# Fitting an antibody to a charged helical site on an ABM domain

A surface that mixes charged and nonpolar side chains poses a chemical problem: a binder must cover the nonpolar groups without burying charges unpaired or pushing like charges together. The target here, an ABM domain-containing protein from Pyrinomonadaceae, presents such a surface on its helices and the adjoining loop and strand. The binder is an antibody Fv.

Target sequence: MTNNKNIVLIARLKVKKDSVERAKQAALAIVEDSRAEKGCLNYDFHQAIDDESVFIWHETWENEAAIEAHGKSKHFDAFSRQIKDLIDEPLQITLTKMVSEKARINRV

Starting Fv: VH: QVQLQESGPGLVKPSETLSLTCAVSGYSISDGRPWGWIRQPPGKGLEWIGSIYELIRTVYNPSLKSRVTISVDTSKNQFSLKLSSVTAADTAVYYCAGGDRDDDSIDNWGQGTLVTVSS VL: QSVLTQPPSVSAAPGQKVTISCSGSSSNLDYLSFSWYQQLPGTAPKRLIYDNNKRSSGIPDRFSGSKSGTSATLGITGLQTGDEADYYCGTSSFLHGDVFGGGTKLEIK

Modelled complex:
Amino acid sequence: MTNNKNIVLIARLKVKKDSVERAKQAALAIVEDSRAEKGCLNYDFHQAIDDESVFIWHETWENEAAIEAHGKSKHFDAFSRQIKDLIDEPLQITLTKMVSEKARINRV
Amino acid sequence: QVQLQESGPGLVKPSETLSLTCAVSGYSISDGRPWGWIRQPPGKGLEWIGSIYELIRTVYNPSLKSRVTISVDTSKNQFSLKLSSVTAADTAVYYCAGGDRDDDSIDNWGQGTLVTVSS
Amino acid sequence: QSVLTQPPSVSAAPGQKVTISCSGSSSNLDYLSFSWYQQLPGTAPKRLIYDNNKRSSGIPDRFSGSKSGTSATLGITGLQTGDEADYYCGTSSFLHGDVFGGGTKLEIK
């Protein structure tokens, strides 16, 4: 059996209530560049339903080296510069391994 | 020239909160460098406490993270350390530090301030 | 969880050379850069080497660094009495933060 060694990264950011739209647009602006990075297998950006000031990323990376390179990328630096005055709490990152079976995209 | 200067009380009682501030001069704290704290117990080695990256992500040493808060005041060009519930084991020289944008290694160190935890 | 292991001490005569090793077992060390710091007695540390083998500004070329896998080496040639200090290796990570080795005391005899 092939062992899945990919890393699933869950990130959470809470922004100031008057900054929601600006933060959303800053995060959207780097989605395609992030998806294009070597070692990025998935990069999805979400907004919490019950608190619009909370954003969540669900990302899949081949290894930690790819995540470290992402953190030094020009588009991540540009994002960070746009949001540093908009955040209410520091960005939280959790690295995980998927312990369930792979997702079934076309569920009935 | 980037200069870092620690300030805060040199004596803290057990169970209280150690609180230090680092003043940064010659450089804007907002310019993408990591900023952090390292300590060194007398006669012992260096121990990283925590750092803030890009002003948006804070990472702490796992052995300390339940007791540590690092915060930034961009209007004063300062960052700070709070370490709660101190014991004698927290007696050390505390350094503030600025990292290199290239590899995040520490290219600027404060001169250090001794904090003694004693009753 | 990362641990960087250094010898506790090394010694040599003026004019000689030494190397100081730094080794770790964590797999993320394969892609992390090593740095080296000198701490003269009673002073704050100073960075000598970053990004495995680059010298900080003002550091003479008799200081050199290298990396092999999860291990790093600091080389010092033409030893001078002013080189007597503690030397620390370190790694820095956006994900996990910084790790320092235990330090190596260099004695000049």
């Amino acid at each position: 059996m092939t062992n899945n060694k990919n890393i699933v990264l869950i990130a959470r950011l809470k922004v100031k209530k008057d900054s929601v739209e600006r933060a959303k647009q800053a995060a959207l602006a780097i989605v395609e560049d992030s998806r294009a990075e070597k070692g990025c297998l998935n990069y999805d950006f979400h907004q919490a339903i019950d608190d619009e000031s909370v954003f969540i990323w669900h990302e899949t990376w081949e290894n930690e080296a790819a995540i470290e390179a992402h953190g030094k990328s020009k588009h991540f630096d540009a994002f960070s510069r746009q949001i540093k005055d908009l955040i209410d709490e520091p960005l939280q990152i959790t690295l995980t391994k998927m312990v369930s079976e792979k997702a079934r995209i076309n569920r009935v | 020239q980037v200069q870092l200067q620690e300030s805060g009380p040199g004596l803290v009682k057990p169970s209280e909160t150690l609180s230090l501030t680092c003043a940064v001069s010659g450089y804007s704290i907002s310019d993408g460098r990591p900023w952090g704290w390292i300590r060194q117990p007398p006669g012992k080695g260096l121990e990283w406490i925590g750092s803030i990256y890009e002003l948006i992500r804070t990472v702490y040493n796992p052995s300390l993270k339940s007791r540590v808060t690092i915060s930034v005041d961009t209007s004063k060009n300062q960052f700070s350390l709070k370490l709660s519930s101190v014991t004698a084991a927290d007696t050390a020289v505390y350094y503030c530090a600025g990292g290199d944008r290239d590899d995040d290694s520490i290219d600027n160190w404060g001169q250090g301030t001794l904090v003694t935890v004693s009753s | 969880q990362s641990v960087l292991t250094q010898p506790p001490s090394v010694s040599a005569a003026p004019g000689q050379k030494v190397t100081i090793s730094c080794s770790g077992s964590s797999s993320n060390l394969d892609y992390l850069s090593f740095s080296w710091y000198q701490q003269l007695p009673g002073t704050a540390p100073k960075r000598l080497i970053y990004d495995n083998n680059k010298r900080s500004s003002g550091i003479p070329d008799r200081f050199s660094g290298s990396k092999s896998g999860t291990s790093a080496t600091l080389g010092i040639t033409g030893l001078q009495t002013g080189d007597e200090a503690d030397y620390y290796c370190g790694t820095s990570s956006f994900l996990h933060g910084d790790v320092f080795g235990g330090g190596t005391k260099l004695e000049i005899k």

All structures and effects on binding come from computer prediction, not measurement. Numbering is sequential along each chain. Antibody residues carry the label VH or VL, and unlabelled residues belong to the target.

At the outset, VH CDR-H2 lies against S80, I83, K84, I87 and I93, while VL CDR-L1 and CDR-L3 gather around the acidic E64 and E68. The starting Fv is the first running best.

## VH R101Y + VL L95N

VH R101 forms a salt bridge with D77 but sits near R81, and VL L95 packs against E64, I67, E68 and the target's own L95. With both changed, the modelled interaction gets much weaker. The tyrosine hardly reaches D77, and the asparagine hydrogen-bonds to E68 but leaves E64 and target L95. Lost charge pairing or lost nonpolar packing could be responsible.

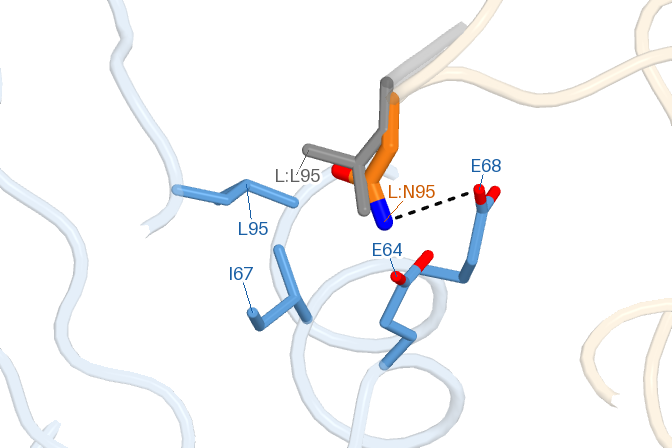
VL L95N, with the old side chain gray, the new one orange, and target E64, I67, E68 and L95 blue. Only one of the repeated predictions is pictured each time, with dashes for its possible hydrogen bonds; only those that persist from model to model count as bonds in the text.

## VH I56V + VL L95Y

VH I56 nestles among S80, I83, K84 and I87, its backbone hydrogen-bonded to that of L91; VL L95 covers I67 and its neighbours. This design is a poorer predicted binder. Valine loses S80, while tyrosine trades E64 and target L95 for L9 and I93. One side chain may be too small, or the other too large.

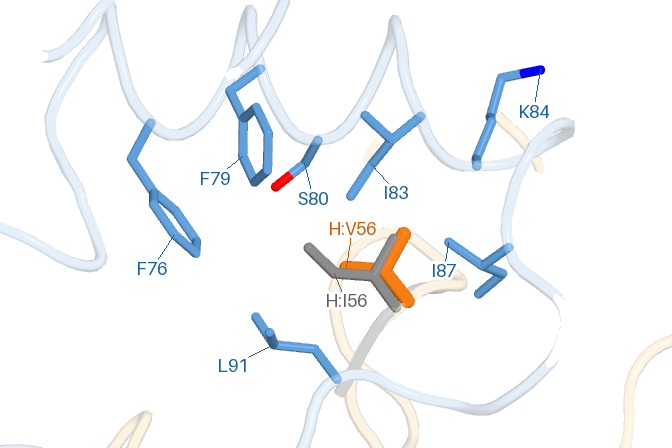
VH I56V among target S80, I83, K84, I87 and L91.

## VH L55T + VL N28Y

VH L55 rests on K84, and VL N28 only grazes E64. The pair of changes is predicted to be harmful. Threonine largely withdraws from K84 and tyrosine adds nothing at E64. Leucine's cover of the lysine's hydrocarbon stem is probably missed, despite new VH contacts with F76 and R81.

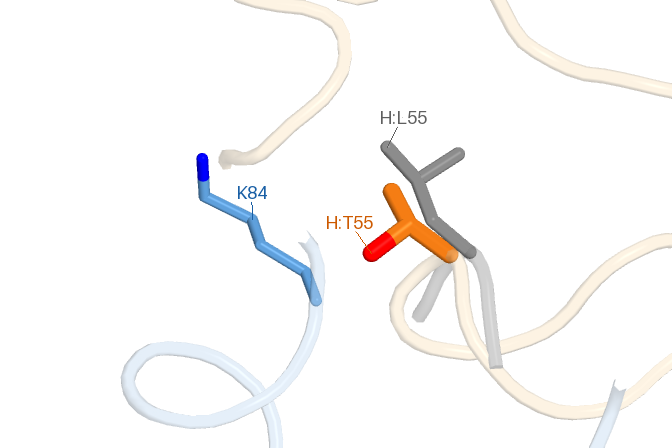
VH L55T beside target K84.

## VH R57H + VL Y31R

VH R57 lies on I93; VL Y31 hydrogen-bonds to E64 and packs along E64, A65 and E68. The modelled interaction gets weaker. Histidine keeps I93, but the new arginine touches only A65. It apparently gives up the ring's contacts without finding an acidic partner.

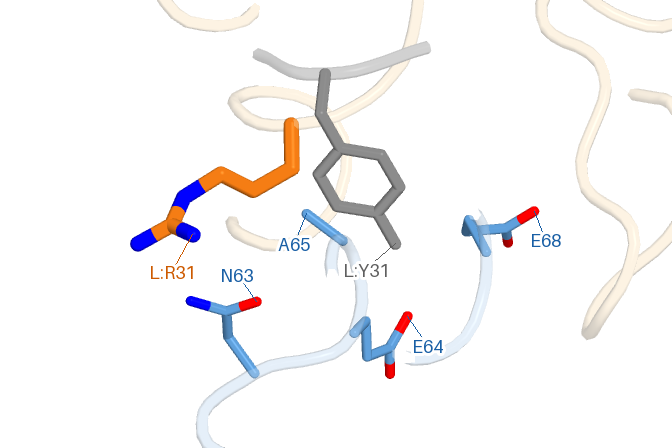
VL Y31R near target N63, E64, A65 and E68.

## VH D31Q + VH I56L

VH D31 brushes R81, while VH I56 occupies the patch around I83. The result is a poorer predicted binder. Glutamine makes no lasting contact, and leucine exchanges S80 and K84 for packing on L91. Since leucine and isoleucine are isomers, branching may matter here, though its effect is not isolated.

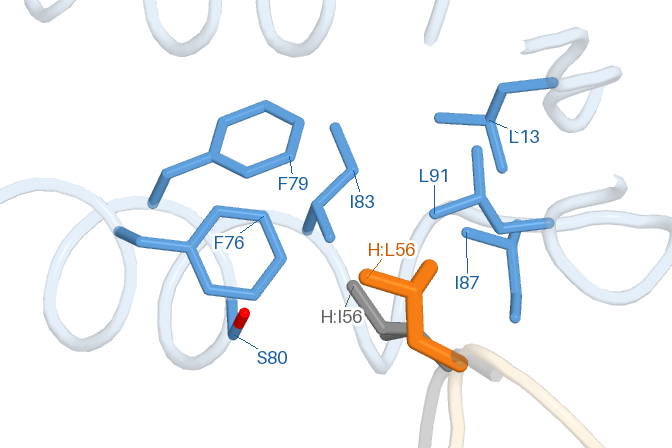
VH I56L among target S80, I83, I87 and L91.

## VH E54P + VL S93Y

VH E54 touches S80 near the like-charged D77, and VL S93 hydrogen-bonds to E68. These changes are predicted to be strongly deleterious. The complex cannot be placed reliably, so contacts offer no explanation. Proline might distort its loop, or tyrosine might not fit.

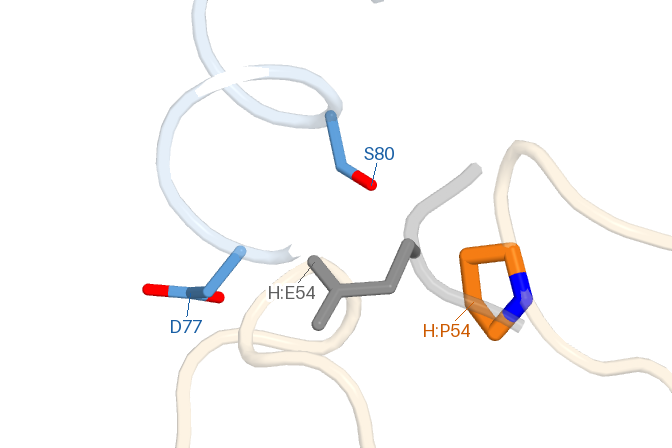
VH E54P with target D77 and S80.

## VL S93D

The serine that hydrogen-bonds to E68 now changes alone. The modelled interaction gets far weaker. Aspartate sits close to both E64 and E68, so the likely cause is that repulsion has replaced a hydrogen bond.

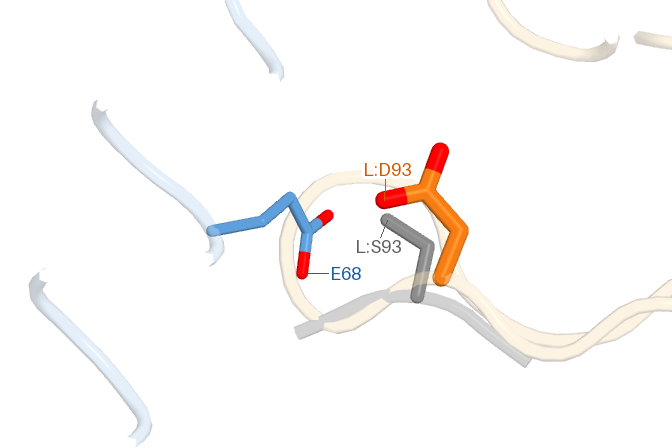
VL S93D beside target E68.

## VH E54N

VH E54, against S80 and near D77, becomes a shorter, uncharged amide. The change is predicted to be beneficial, and this design becomes the running best. Asparagine packs against F76 as well as S80, and VH D31 gains a salt bridge with R81. Relief of repulsion from D77 probably contributes alongside these contacts.

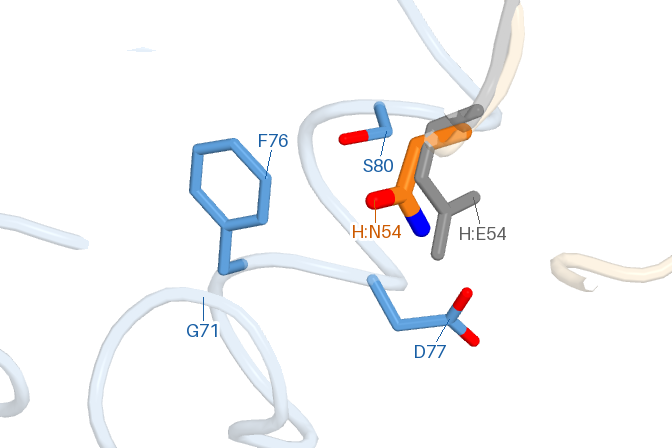
VH E54N with target G71, F76, D77 and S80.

## VH R57L + VL N28R

VH R57 contacts the nonpolar I93, and VL N28 scarcely reaches E64. Changing both gives a better predicted binder, the new running best. Leucine keeps I93, and the new arginine forms a salt bridge with E64. Meanwhile VL F94 shifts from F76 and I93 to I67 and E68, and the VH D31 salt bridge disappears. Each new side chain suits its partner chemically, so either could supply the gain.

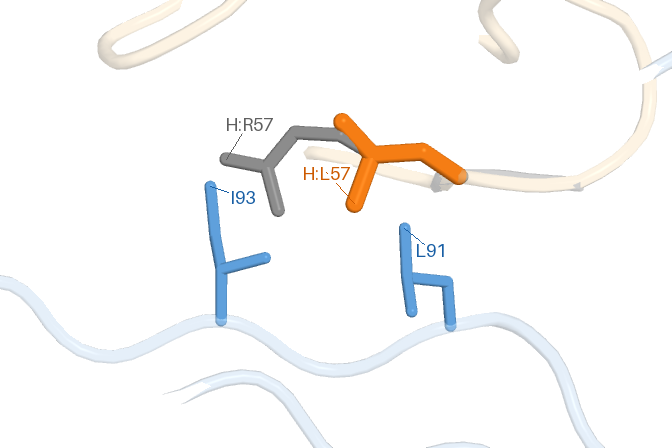
VH R57L beside target L91 and I93.

## VH I56V + VH L57E

VH I56 spans S80, I83, K84 and I87, and VH L57 covers I93. The modelled interaction becomes much weaker. Valine keeps the backbone bond to L91 but loses K84, while glutamate stays against I93. A carboxylate is costly to strip of water on a nonpolar surface, which may compound the reduced packing.

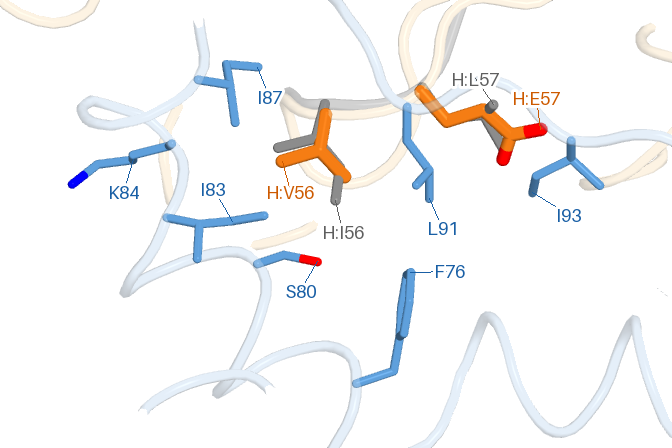
VH I56V + VH L57E with target S80, I83, K84, I87, L91 and I93.

## VH I56T + VH D104E

The same isoleucine, seated by I83, changes along with VH D104, the salt-bridge partner of K72. This is a far poorer predicted binder. Threonine loses K84 and I87, and the longer acid gives up K72 and lies near E68. Both thinner packing and repulsion are plausible causes.

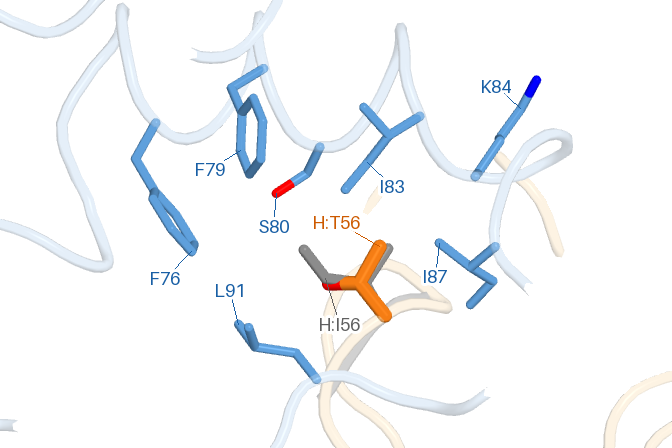
VH I56T among target S80, I83, K84, I87 and L91.

## VH D104Y

Here the aspartate paired with K72 becomes aromatic. The change is predicted to be neutral and is not kept. Tyrosine lies against K72, which also gains a backbone hydrogen bond from VH D102. These contacts seem to compensate for the salt bridge.

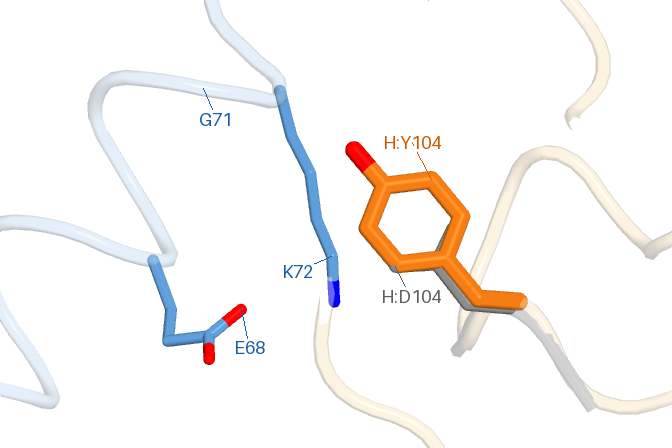
VH D104Y near target E68, G71 and K72.

## VH T58I + VL L32Y

Both original residues are marginal: VH T58 just reaches P90, and VL L32 just reaches E68. The modelled interaction gets stronger, and both changes join the running best. Isoleucine packs onto P90, while tyrosine lies against E64 and E68 and hydrogen-bonds to them. VL Y31 moves from E64 to N63. Added nonpolar contact, added hydrogen bonding or both may explain the gain.

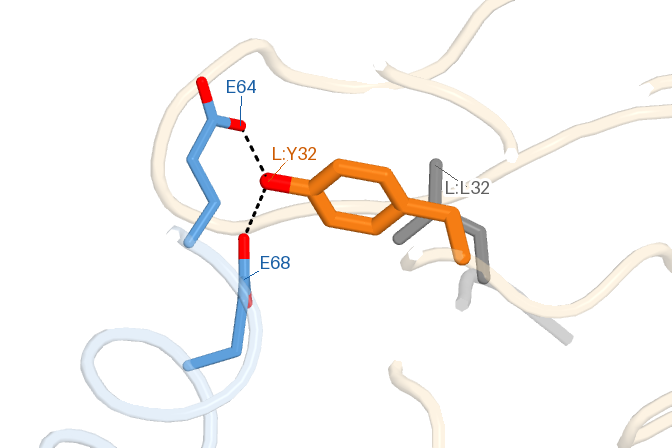
VL L32Y beside target E64 and E68.

## VH L57K + VL Y32K

Lysines replace VH L57, on I93, and VL Y32, on E64 and E68. Together they are predicted to be deleterious. The VH lysine remains on I93, probably a poorer match than leucine, and the VL lysine finds no stable partner. Nearby opposite charge does not guarantee a salt bridge.

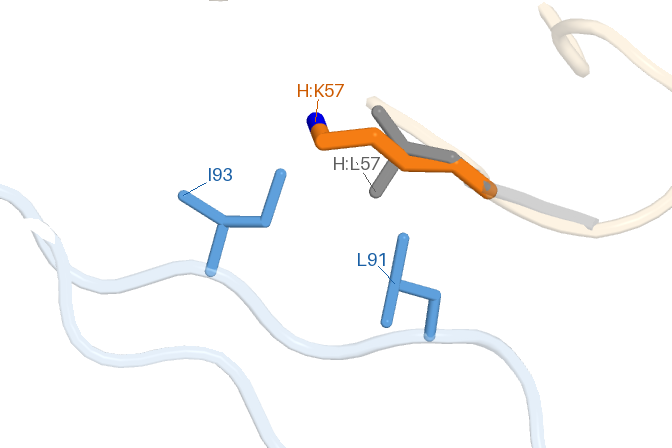
VH L57K beside target L91 and I93.

## VL Y32A + VL F94M

VL Y32 engages E64 and E68, and VL F94 covers I67, E68 and G71. The modelled interaction is about as strong as before, so the running best stands. Alanine loses contact, methionine retains E68 and G71, and VH N54 gains a hydrogen bond to the G71 backbone. Neither ring appears indispensable. This hints that VH T58I contributed earlier, although compensation could also hide a loss.

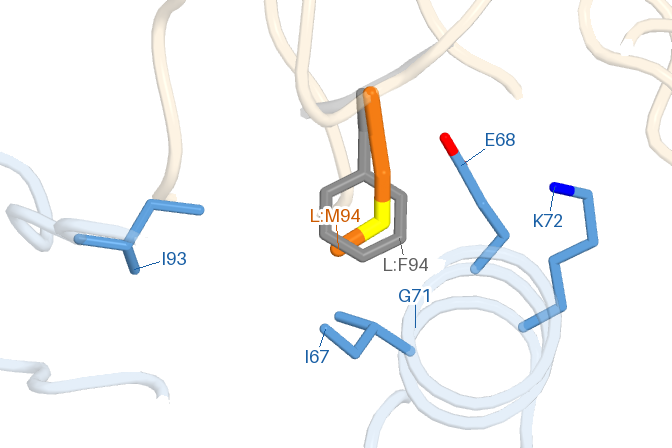
VL F94M with target I67, E68, G71, K72 and I93.

## VL Y31I

VL Y31 now rests on N63 and A65. Its replacement is predicted to be harmless but is not carried forward. Isoleucine touches E64 and A65, while VL F94 and VL L95 lose their backbone bonds to E68. Simple packing may suffice here now that VL R28 and VL Y32 engage E64.

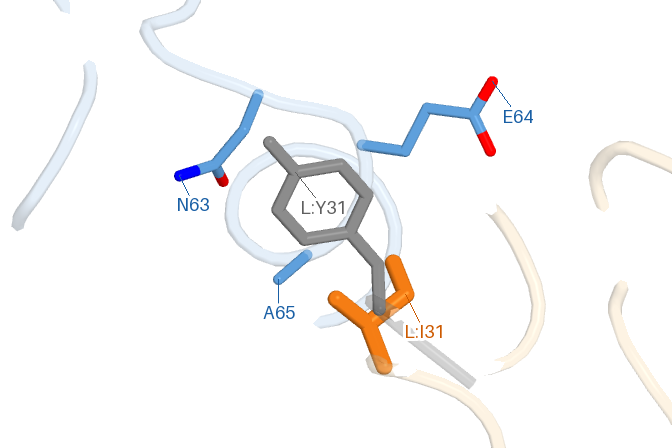
VL Y31I near target N63, E64 and A65.

## VH D104T + VL H96N

VH D104 pairs with K72, though close to E68, and VL H96 both packs against and hydrogen-bonds to E64. A poorer predicted binder results. Threonine hardly meets K72, and asparagine keeps only the hydrogen bond. VH D102 again bonds to K72, but threonine lacks the packing that tyrosine offered there. Either reduced contact could account for the decline.

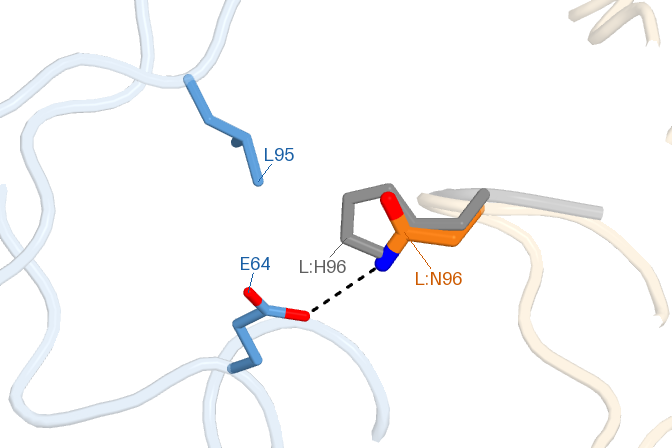
VL H96N with target E64 and L95.

## VH R101Y + VL L95I

By now VH R101 merely skims K72, while VL L95 still contacts E64, I67, E68 and target L95. The pair is predicted to be neutral and is not adopted. Tyrosine stays peripheral, and isoleucine keeps all those partners except E64. The contrast with VH R101Y + VL L95N suggests that VL position 95 prefers an aliphatic residue, but that earlier design also had a D77 salt bridge to lose.

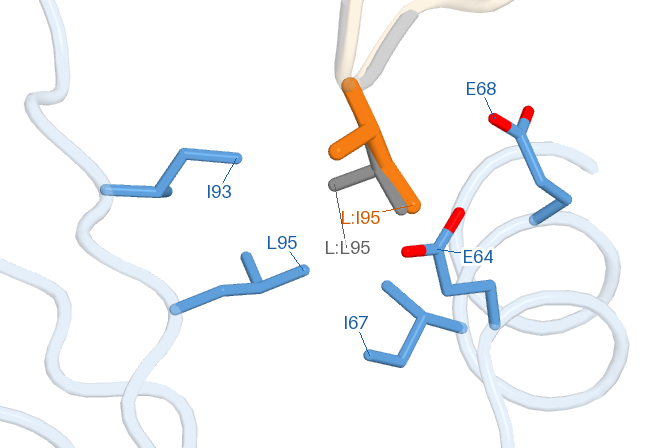
VL L95I with target E64, I67, E68, I93 and L95.

## VH E54N + VH R57L + VH T58I + VL N28R + VL L32Y

The best design overall carries these five changes. It is a far better predicted binder than the starting Fv, and its interface is modelled with confidence.

Final Fv: VH: QVQLQESGPGLVKPSETLSLTCAVSGYSISDGRPWGWIRQPPGKGLEWIGSIYNLILIVYNPSLKSRVTISVDTSKNQFSLKLSSVTAADTAVYYCAGGDRDDDSIDNWGQGTLVTVSS VL: QSVLTQPPSVSAAPGQKVTISCSGSSSRLDYYSFSWYQQLPGTAPKRLIYDNNKRSSGIPDRFSGSKSGTSATLGITGLQTGDEADYYCGTSSFLHGDVFGGGTKLEIK

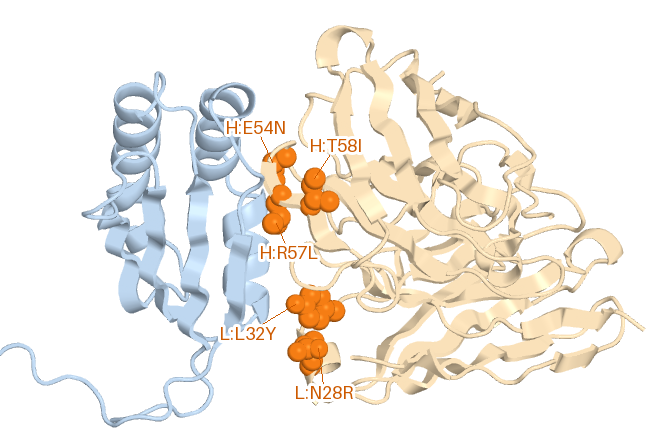
The final complex, with the target pale blue, the binder pale orange and the changed side chains as orange spheres.

## What this target wants from a binder

In VH, the predictions favor a nonpolar stretch of CDR-H2: VH L55 on K84, VH I56 against I83 and I87 with its backbone bonded to L91, VH L57 on I93 and VH I58 on P90. Every design that replaces VH I56 is a poorer predicted binder, though each carries a second change. Near D77, VH position 54 does better with a small neutral amide than with glutamate. VH position 104 can meet K72 with either aspartate or an aromatic ring.

In VL, the predictions favor partners for E64 and E68, supplied by the charge of VL R28 and the hydrogen bonds of VL S93 and VL H96. Leucine or isoleucine at VL position 95 covers I67 and target L95. VL positions 31, 32 and 94 tolerate some nonpolar alternatives in the improved interface.

The clearest thing to avoid is an acid facing E64 and E68. Paired changes also argue, less directly, against charged side chains on I93, reshaping VH I56, and adding positive charges that do not reach a partner.